Engineer: The target is a pyridoxamine 5'-phosphate oxidase N-terminal domain-containing protein from a Dehalococcoidia bacterium.

Target sequence: MITASLAKFLTDFHKGVLSTRRKNGGSQLSIVTVGLVDDEICFSITERRSKFYNLMRDPICSLLVSQDDWWGYIVVEGEASLQGSFNTDPETLRNLHRTVYRETAGKDHPDWGEFDQAMIDDQRVVVSIEPETVYGTALN

Starting minibinder: NITYRSAFSLFRELMEAADDGDDKEVEEIKKEMEELAEEVAKAGDEALAEAIYRMLEIFERIQAQ

Modelled complex:
Amino acid sequence: MITASLAKFLTDFHKGVLSTRRKNGGSQLSIVTVGLVDDEICFSITERRSKFYNLMRDPICSLLVSQDDWWGYIVVEGEASLQGSFNTDPETLRNLHRTVYRETAGKDHPDWGEFDQAMIDDQRVVVSIEPETVYGTALN
Amino acid sequence: NITYRSAFSLFRELMEAADDGDDKEVEEIKKEMEELAEEVAKAGDEALAEAIYRMLEIFERIQAQ
């Protein structure tokens, strides 16, 4: 469950480090831009990246989101749910991508038609994490 | 959308069968998914048909890791 403190932090800070599990159990780290959608932490990735295949195989992941100056951070541990063209109808997926953009960028996209086509062209996937464990120096 | 949900449930069963090493079940589920893709394409739902074929491609990519 997202606390008020965590929700506040995520309205201000969006740059995170995602840890996914490799087949052999090792960690793969990458940068993602996150937003809060319906009490879940969401971000967009592409089907071309290894993190996509890691999460499709094993949804267990961790996400660190930090302040710009790294003075405070939060960590979320949980399981990812993925929505892409492989499992979500086009209209639902289009609307979801737009919502995630608004929450990560804090504004409407200047050209939703261009944005929608880019999501298709890039094979973009929405990742949603429902927090199971939350900790970090930015929580009071 | 229950039809996307049903297809993705088969994908999850396919992943579980592969994890269990059940090669016969893997081939059976692949066949079911291919038949489903043909059925939905014939019914005019090209997006869902493409989604099912993409799930099969994703499965193969995961297995090749």

Analyst: All structures and binding changes here are computed predictions, not observations.

Engineer: Would you expect the binder swap Ile58→Gln to loosen its hold on the target?

Analyst: Yes, the predicted hold is far looser, with no reliable pose. Ile58, on the binder's third helix, nestles against the target's Phe52, Tyr53, Met56 and Phe86. A polar amide probably suits that greasy patch poorly.

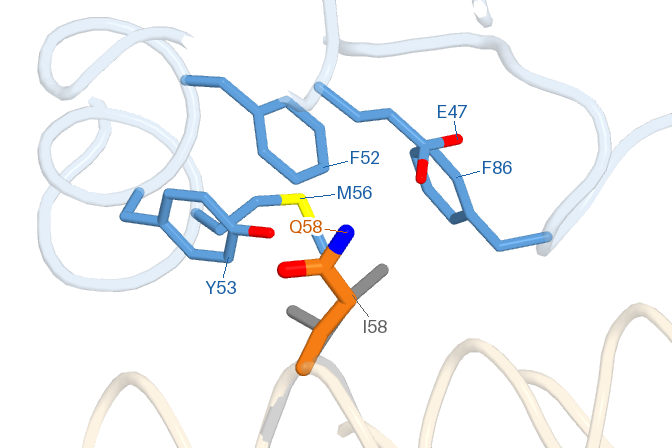
Ile58→Gln overlaid on the parent's pose near target Phe52, Tyr53, Met56 and Phe86, with the old side chain gray, the new orange and target residues blue. Here and below, any dashes link polar atoms that lie close in one sampled model; a bond that most other predictions lack is treated as absent in the text.

Engineer: How do Met55→Phe and Ile58→Phe together affect complex formation?

Analyst: It is predicted to be strongly disfavoured, with no convincing placement. Both original residues touch target Phe86. Two rigid rings may crowd it, though neither swap can be blamed individually.

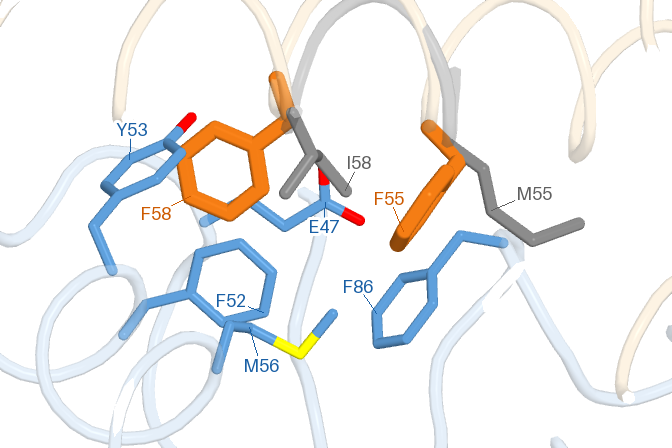
Met55→Phe and Ile58→Phe overlaid on the parent's pose near target Phe52, Tyr53, Met56 and Phe86.

Engineer: Would Arg61→Leu strengthen the grip?

Analyst: No, predicted binding stays roughly where it was. Leucine gives up arginine's hydrogen bond to target Tyr53 but still rests against that residue, so the bond looks dispensable. The parent sequence stays.

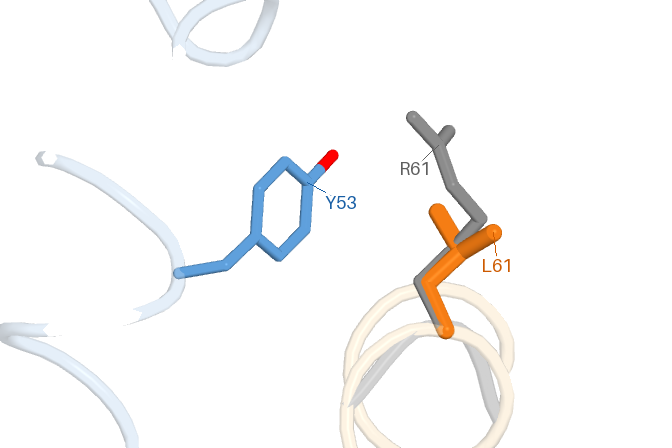
Arg61→Leu beside target Tyr53.

Engineer: Do Ala51→Ile and Gln65→Asp loosen the hold?

Analyst: Yes, drastically in the model, which finds no dependable pose. In the parent, Ala51 sits against target Phe86, and the terminal Gln65 hydrogen-bonds to target Arg57. Aspartate could in principle pair with arginine, so I suspect isoleucine's bulk, but the swaps aren't separated.

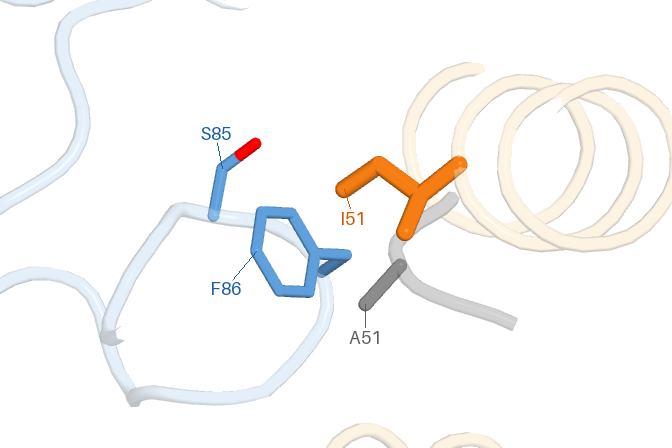
Ala51→Ile near target Ser85 and Phe86.

Engineer: What do Phe8→Ser and Ala51→Tyr do to complex formation?

Analyst: It is predicted to suffer badly, and the pose becomes uncertain. Phe8, on the binder's first helix, covers target Met56, Phe86 and Asn87. Serine could expose that surface, while tyrosine may not fit where alanine meets Phe86.

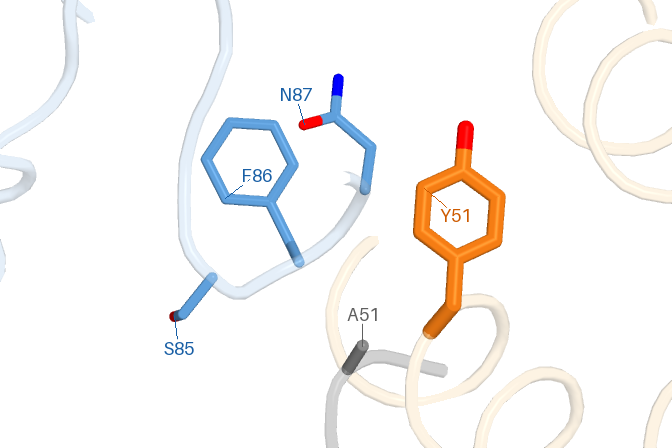
Ala51→Tyr near target Ser85, Phe86 and Asn87.

Engineer: Does Arg61→Ile give a firmer grip?

Analyst: Yes, predicted binding strengthens, and this mutant becomes the parent sequence. Isoleucine lies against target Tyr53 without arginine's hydrogen bond, and binder Arg54 now bonds to that tyrosine instead. Leucine brought no gain, so isoleucine's branching near the backbone may fit better.

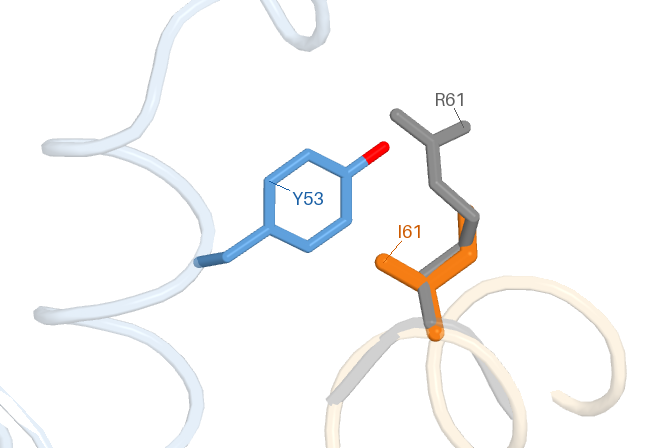
Arg61→Ile beside target Tyr53.

Engineer: Would Arg12→Tyr with Met55→Phe loosen the hold?

Analyst: Yes, the computed hold weakens sharply, leaving no trustworthy pose. Binder Arg12 had hydrogen-bonded to the backbone of target Met56, and Met55 had touched Phe86. Both mutants containing Phe55 fare badly, which hints at crowding, but each carries a second swap.

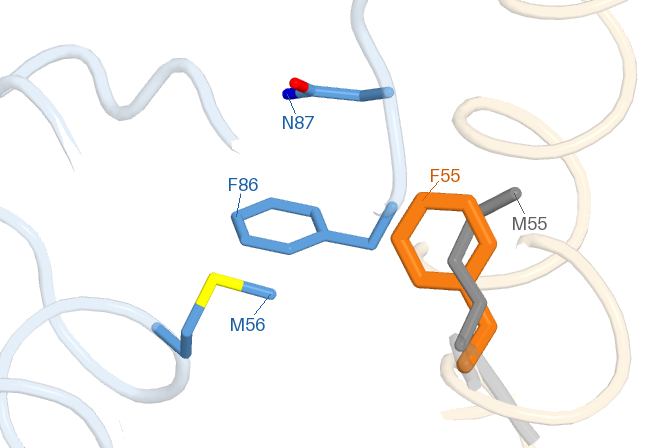
Met55→Phe near target Met56, Phe86 and Asn87.

Engineer: What is the outlook for complex formation with Tyr4→Arg?

Analyst: It is predicted to be heavily disfavoured. Like tyrosine, arginine lies along the target loop of Asn87, Thr88 and Asp89, and it adds a hydrogen bond to Ser85's backbone. However, binder Ala47 loses target Pro90, and binder Arg54 leaves Phe86. The flat ring may help seat the binder against this loop.

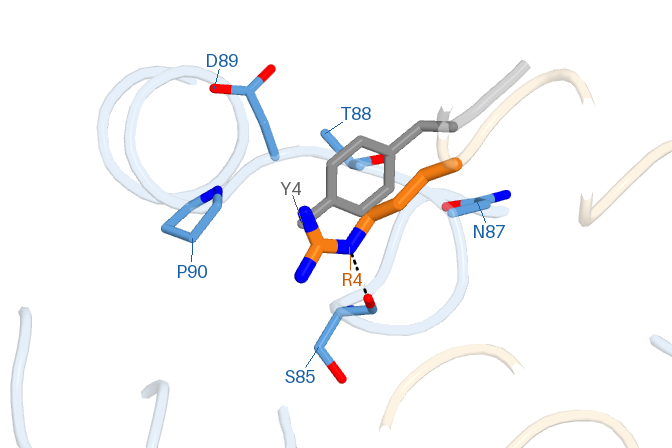
Tyr4→Arg along the target loop, showing Ser85, Asn87, Thr88, Asp89 and Pro90.

Engineer: Would Ile62→Met improve the grip?

Analyst: No, the predicted grip weakens. Methionine keeps isoleucine's contacts with target Met56 and Arg57 and also reaches Tyr53. But binder Met15 loses Arg57, and binder Arg54 loses its bond to Tyr53. The longer, more flexible chain may unsettle its neighbours.

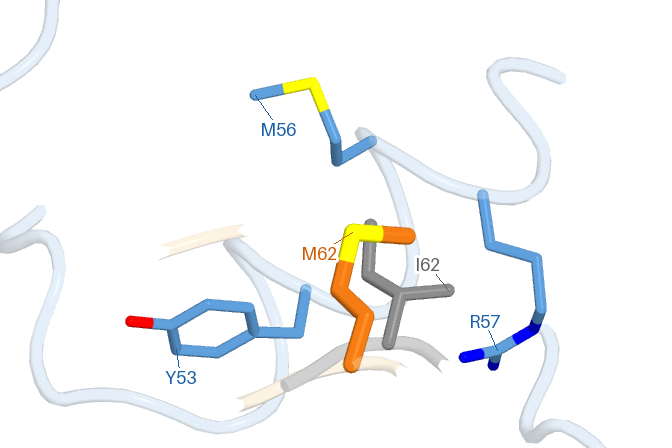
Ile62→Met beside target Tyr53, Met56 and Arg57.

Engineer: Should Arg54→Tyr loosen the hold?

Analyst: Yes, the model has it much looser. Arg54 forms a salt bridge with target Glu47, hydrogen-bonds to Tyr53 and leans on Phe86. Tyrosine keeps Phe86 and hydrogen-bonds to Glu47, but loses the Tyr53 bond and the charge pairing. The charge is probably the greater loss.

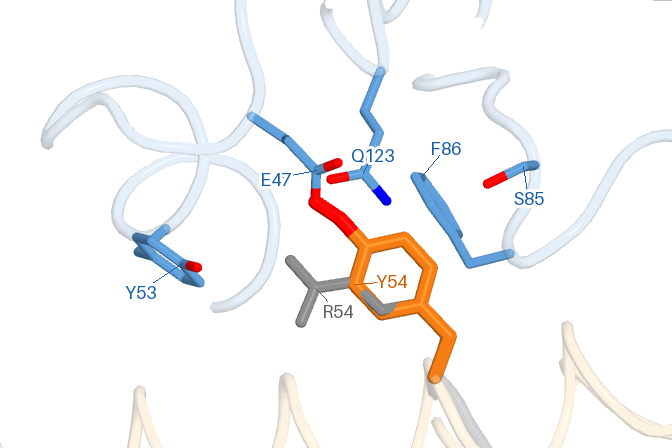
Arg54→Tyr among target Glu47, Tyr53, Ser85 and Phe86.

Engineer: How does complex formation respond to Arg54→Lys?

Analyst: It is predicted to be essentially unaffected. Lysine preserves the Glu47 salt bridge and Phe86 contact, and hydrogen-bonds to target Ser85 in place of Tyr53. That suggests a long, positive side chain is what counts. The parent sequence keeps arginine.

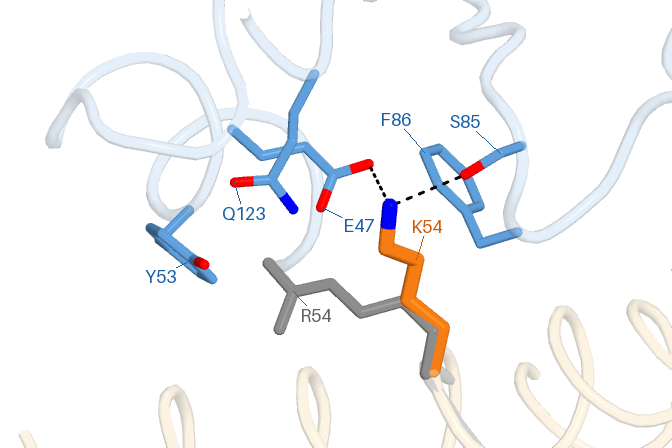
Arg54→Lys among target Glu47, Tyr53, Ser85 and Phe86.

Engineer: Does Phe8→Thr strengthen the grip?

Analyst: No, computed binding is about level, and Phe8 stays. Threonine only grazes target Asn87, giving up Met56 and Phe86, so the ring seems unnecessary. That points toward Tyr51 as the trouble in the earlier Ser8 mutant, though serine alone is untested.

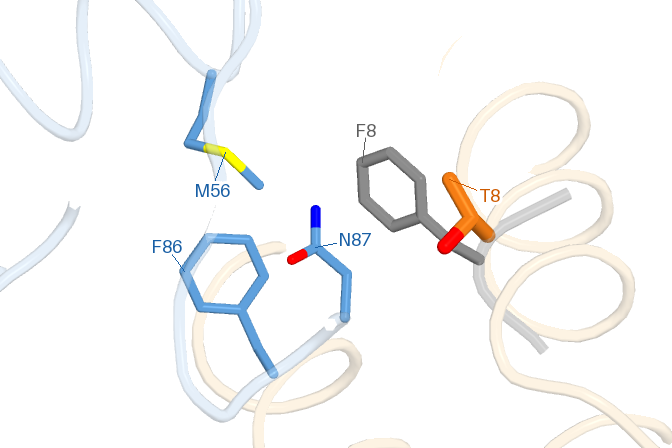
Phe8→Thr near target Met56, Phe86 and Asn87.

Engineer: Would you expect a looser hold from Arg12→Gln plus Arg54→Val?

Analyst: Yes, the prediction is far looser. Gln12 loses the bond to target Met56's backbone and finds no lasting partner. Val54 merely brushes target Glu47, Arg48 and Phe86. Binder Glu57 gains a salt bridge to Arg48, but binder Phe8 and Ala47 lose Met56 and Pro90, respectively. Losing the Glu47 pairing plausibly contributes, though both swaps may matter.

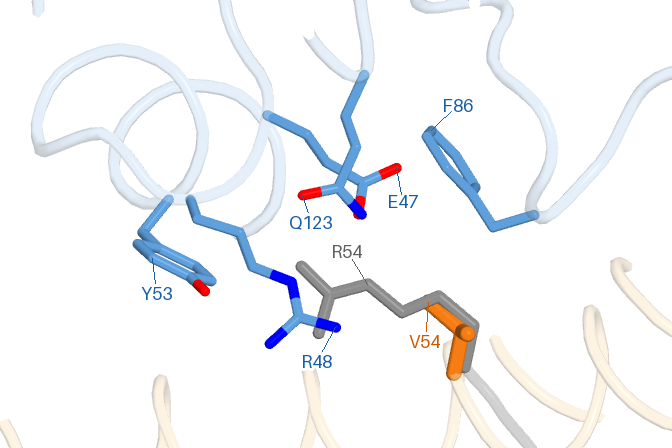
Arg54→Val near target Glu47, Arg48, Tyr53 and Phe86.

Engineer: What happens to complex formation with Ala51→Ile and Ile58→Met?

Analyst: It is predicted to be severely disfavoured, without a credible pose. Both positions meet target Phe86 in the parent. Methionine is still hydrophobic, so shape may be the problem, either there or in the enlargement at position 51.

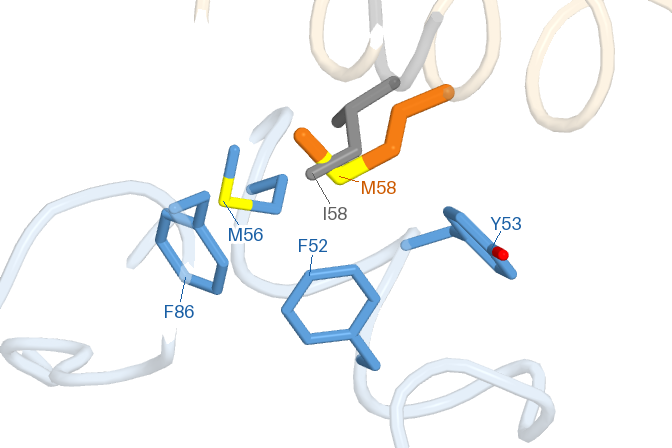
Ile58→Met near target Phe52, Tyr53, Met56 and Phe86.

Engineer: Would Ile58→Val with Ile61→Thr strengthen the grip?

Analyst: No, predicted binding weakens. Valine retains target Phe52, Tyr53 and Met56 but falls short of Phe86. Threonine still touches Tyr53, with less nonpolar surface. Either reduction could account for the result.

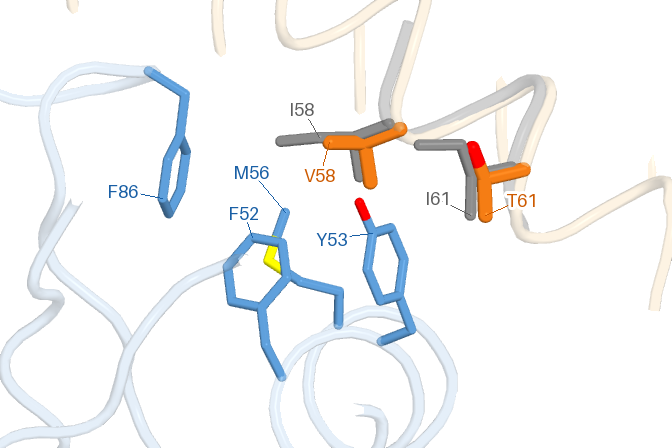
Ile58→Val and Ile61→Thr with target Phe52, Tyr53, Met56 and Phe86.

Engineer: Do Ala51→Lys and Arg54→His loosen the hold?

Analyst: Yes, greatly, by prediction. Both still touch target Phe86. Lysine also reaches Asn87 and hydrogen-bonds to the backbones of Ser85 and Thr88, while binder Tyr4 loses its loop contacts, perhaps displaced. Histidine offers target Glu47 a hydrogen bond in place of the salt bridge. Either change could be costly.

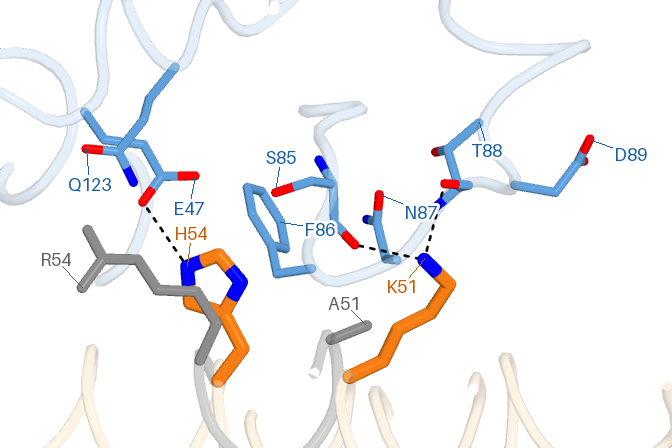
Ala51→Lys and Arg54→His near target Glu47, Ser85, Phe86, Asn87 and Thr88.

Engineer: How do Phe11→Trp and Met55→Leu affect complex formation?

Analyst: It is predicted to be favoured, and both swaps enter the parent sequence. Position 11 still meets target Met56, and position 55 still meets Phe86, so the contacts don't explain the gain. A broader ring or a less flexible chain might fit more snugly, but neither swap can take the credit alone.

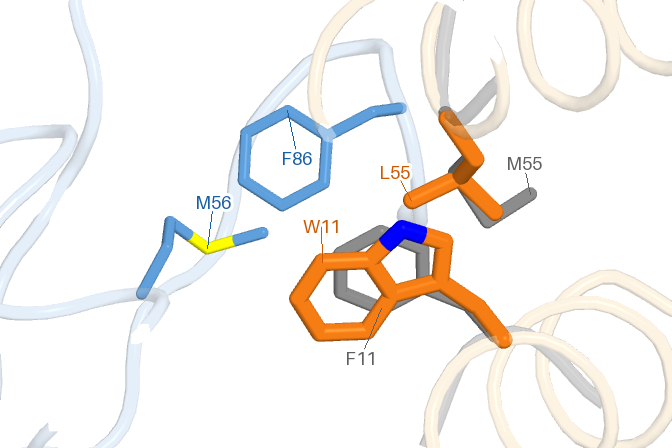
Phe11→Trp and Met55→Leu beside target Met56 and Phe86.

Engineer: Which design comes out best overall?

Analyst: The one carrying Phe11→Trp, Met55→Leu and Arg61→Ile. It has a confidently modelled interface and is predicted to bind far better than the start.

Final sequence: NITYRSAFSLWRELMEAADDGDDKEVEEIKKEMEELAEEVAKAGDEALAEAIYRLLEIFEIIQAQ

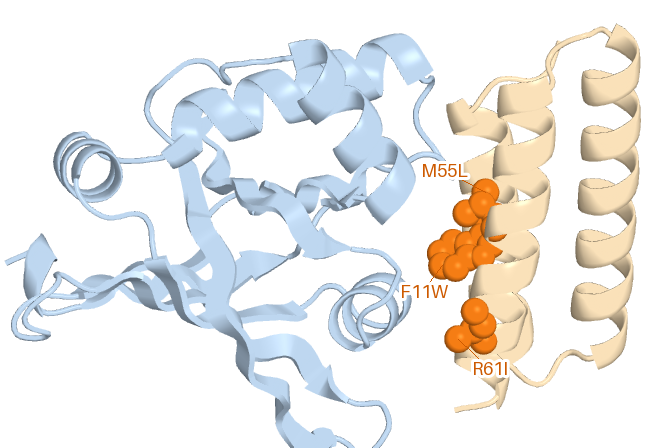
The final complex, with the target pale blue, the binder pale orange and side chains that differ from the start as orange spheres.

Engineer: So what does this target want from a binder?

Analyst: The predictions favour closely fitted hydrophobic side chains over the target's Phe52, Tyr53, Met56 and Phe86. On the binder, that means isoleucine at 58, 61 and 62, with Trp11 and Leu55 as a pair. They also favour arginine or lysine at 54 opposite target Glu47, and Tyr4 along the loop from Asn87 to Asp89. Position 8 tolerates threonine.

They argue against a polar residue at 58, an uncharged one at 54, arginine at 4 and methionine at 62. Enlarging Ala51, putting phenylalanine at 55 and replacing Arg12 also look risky, though those changes appear only in paired swaps. New hydrogen bonds bring no predicted gain in the mutants that also lose packing around the target's loop.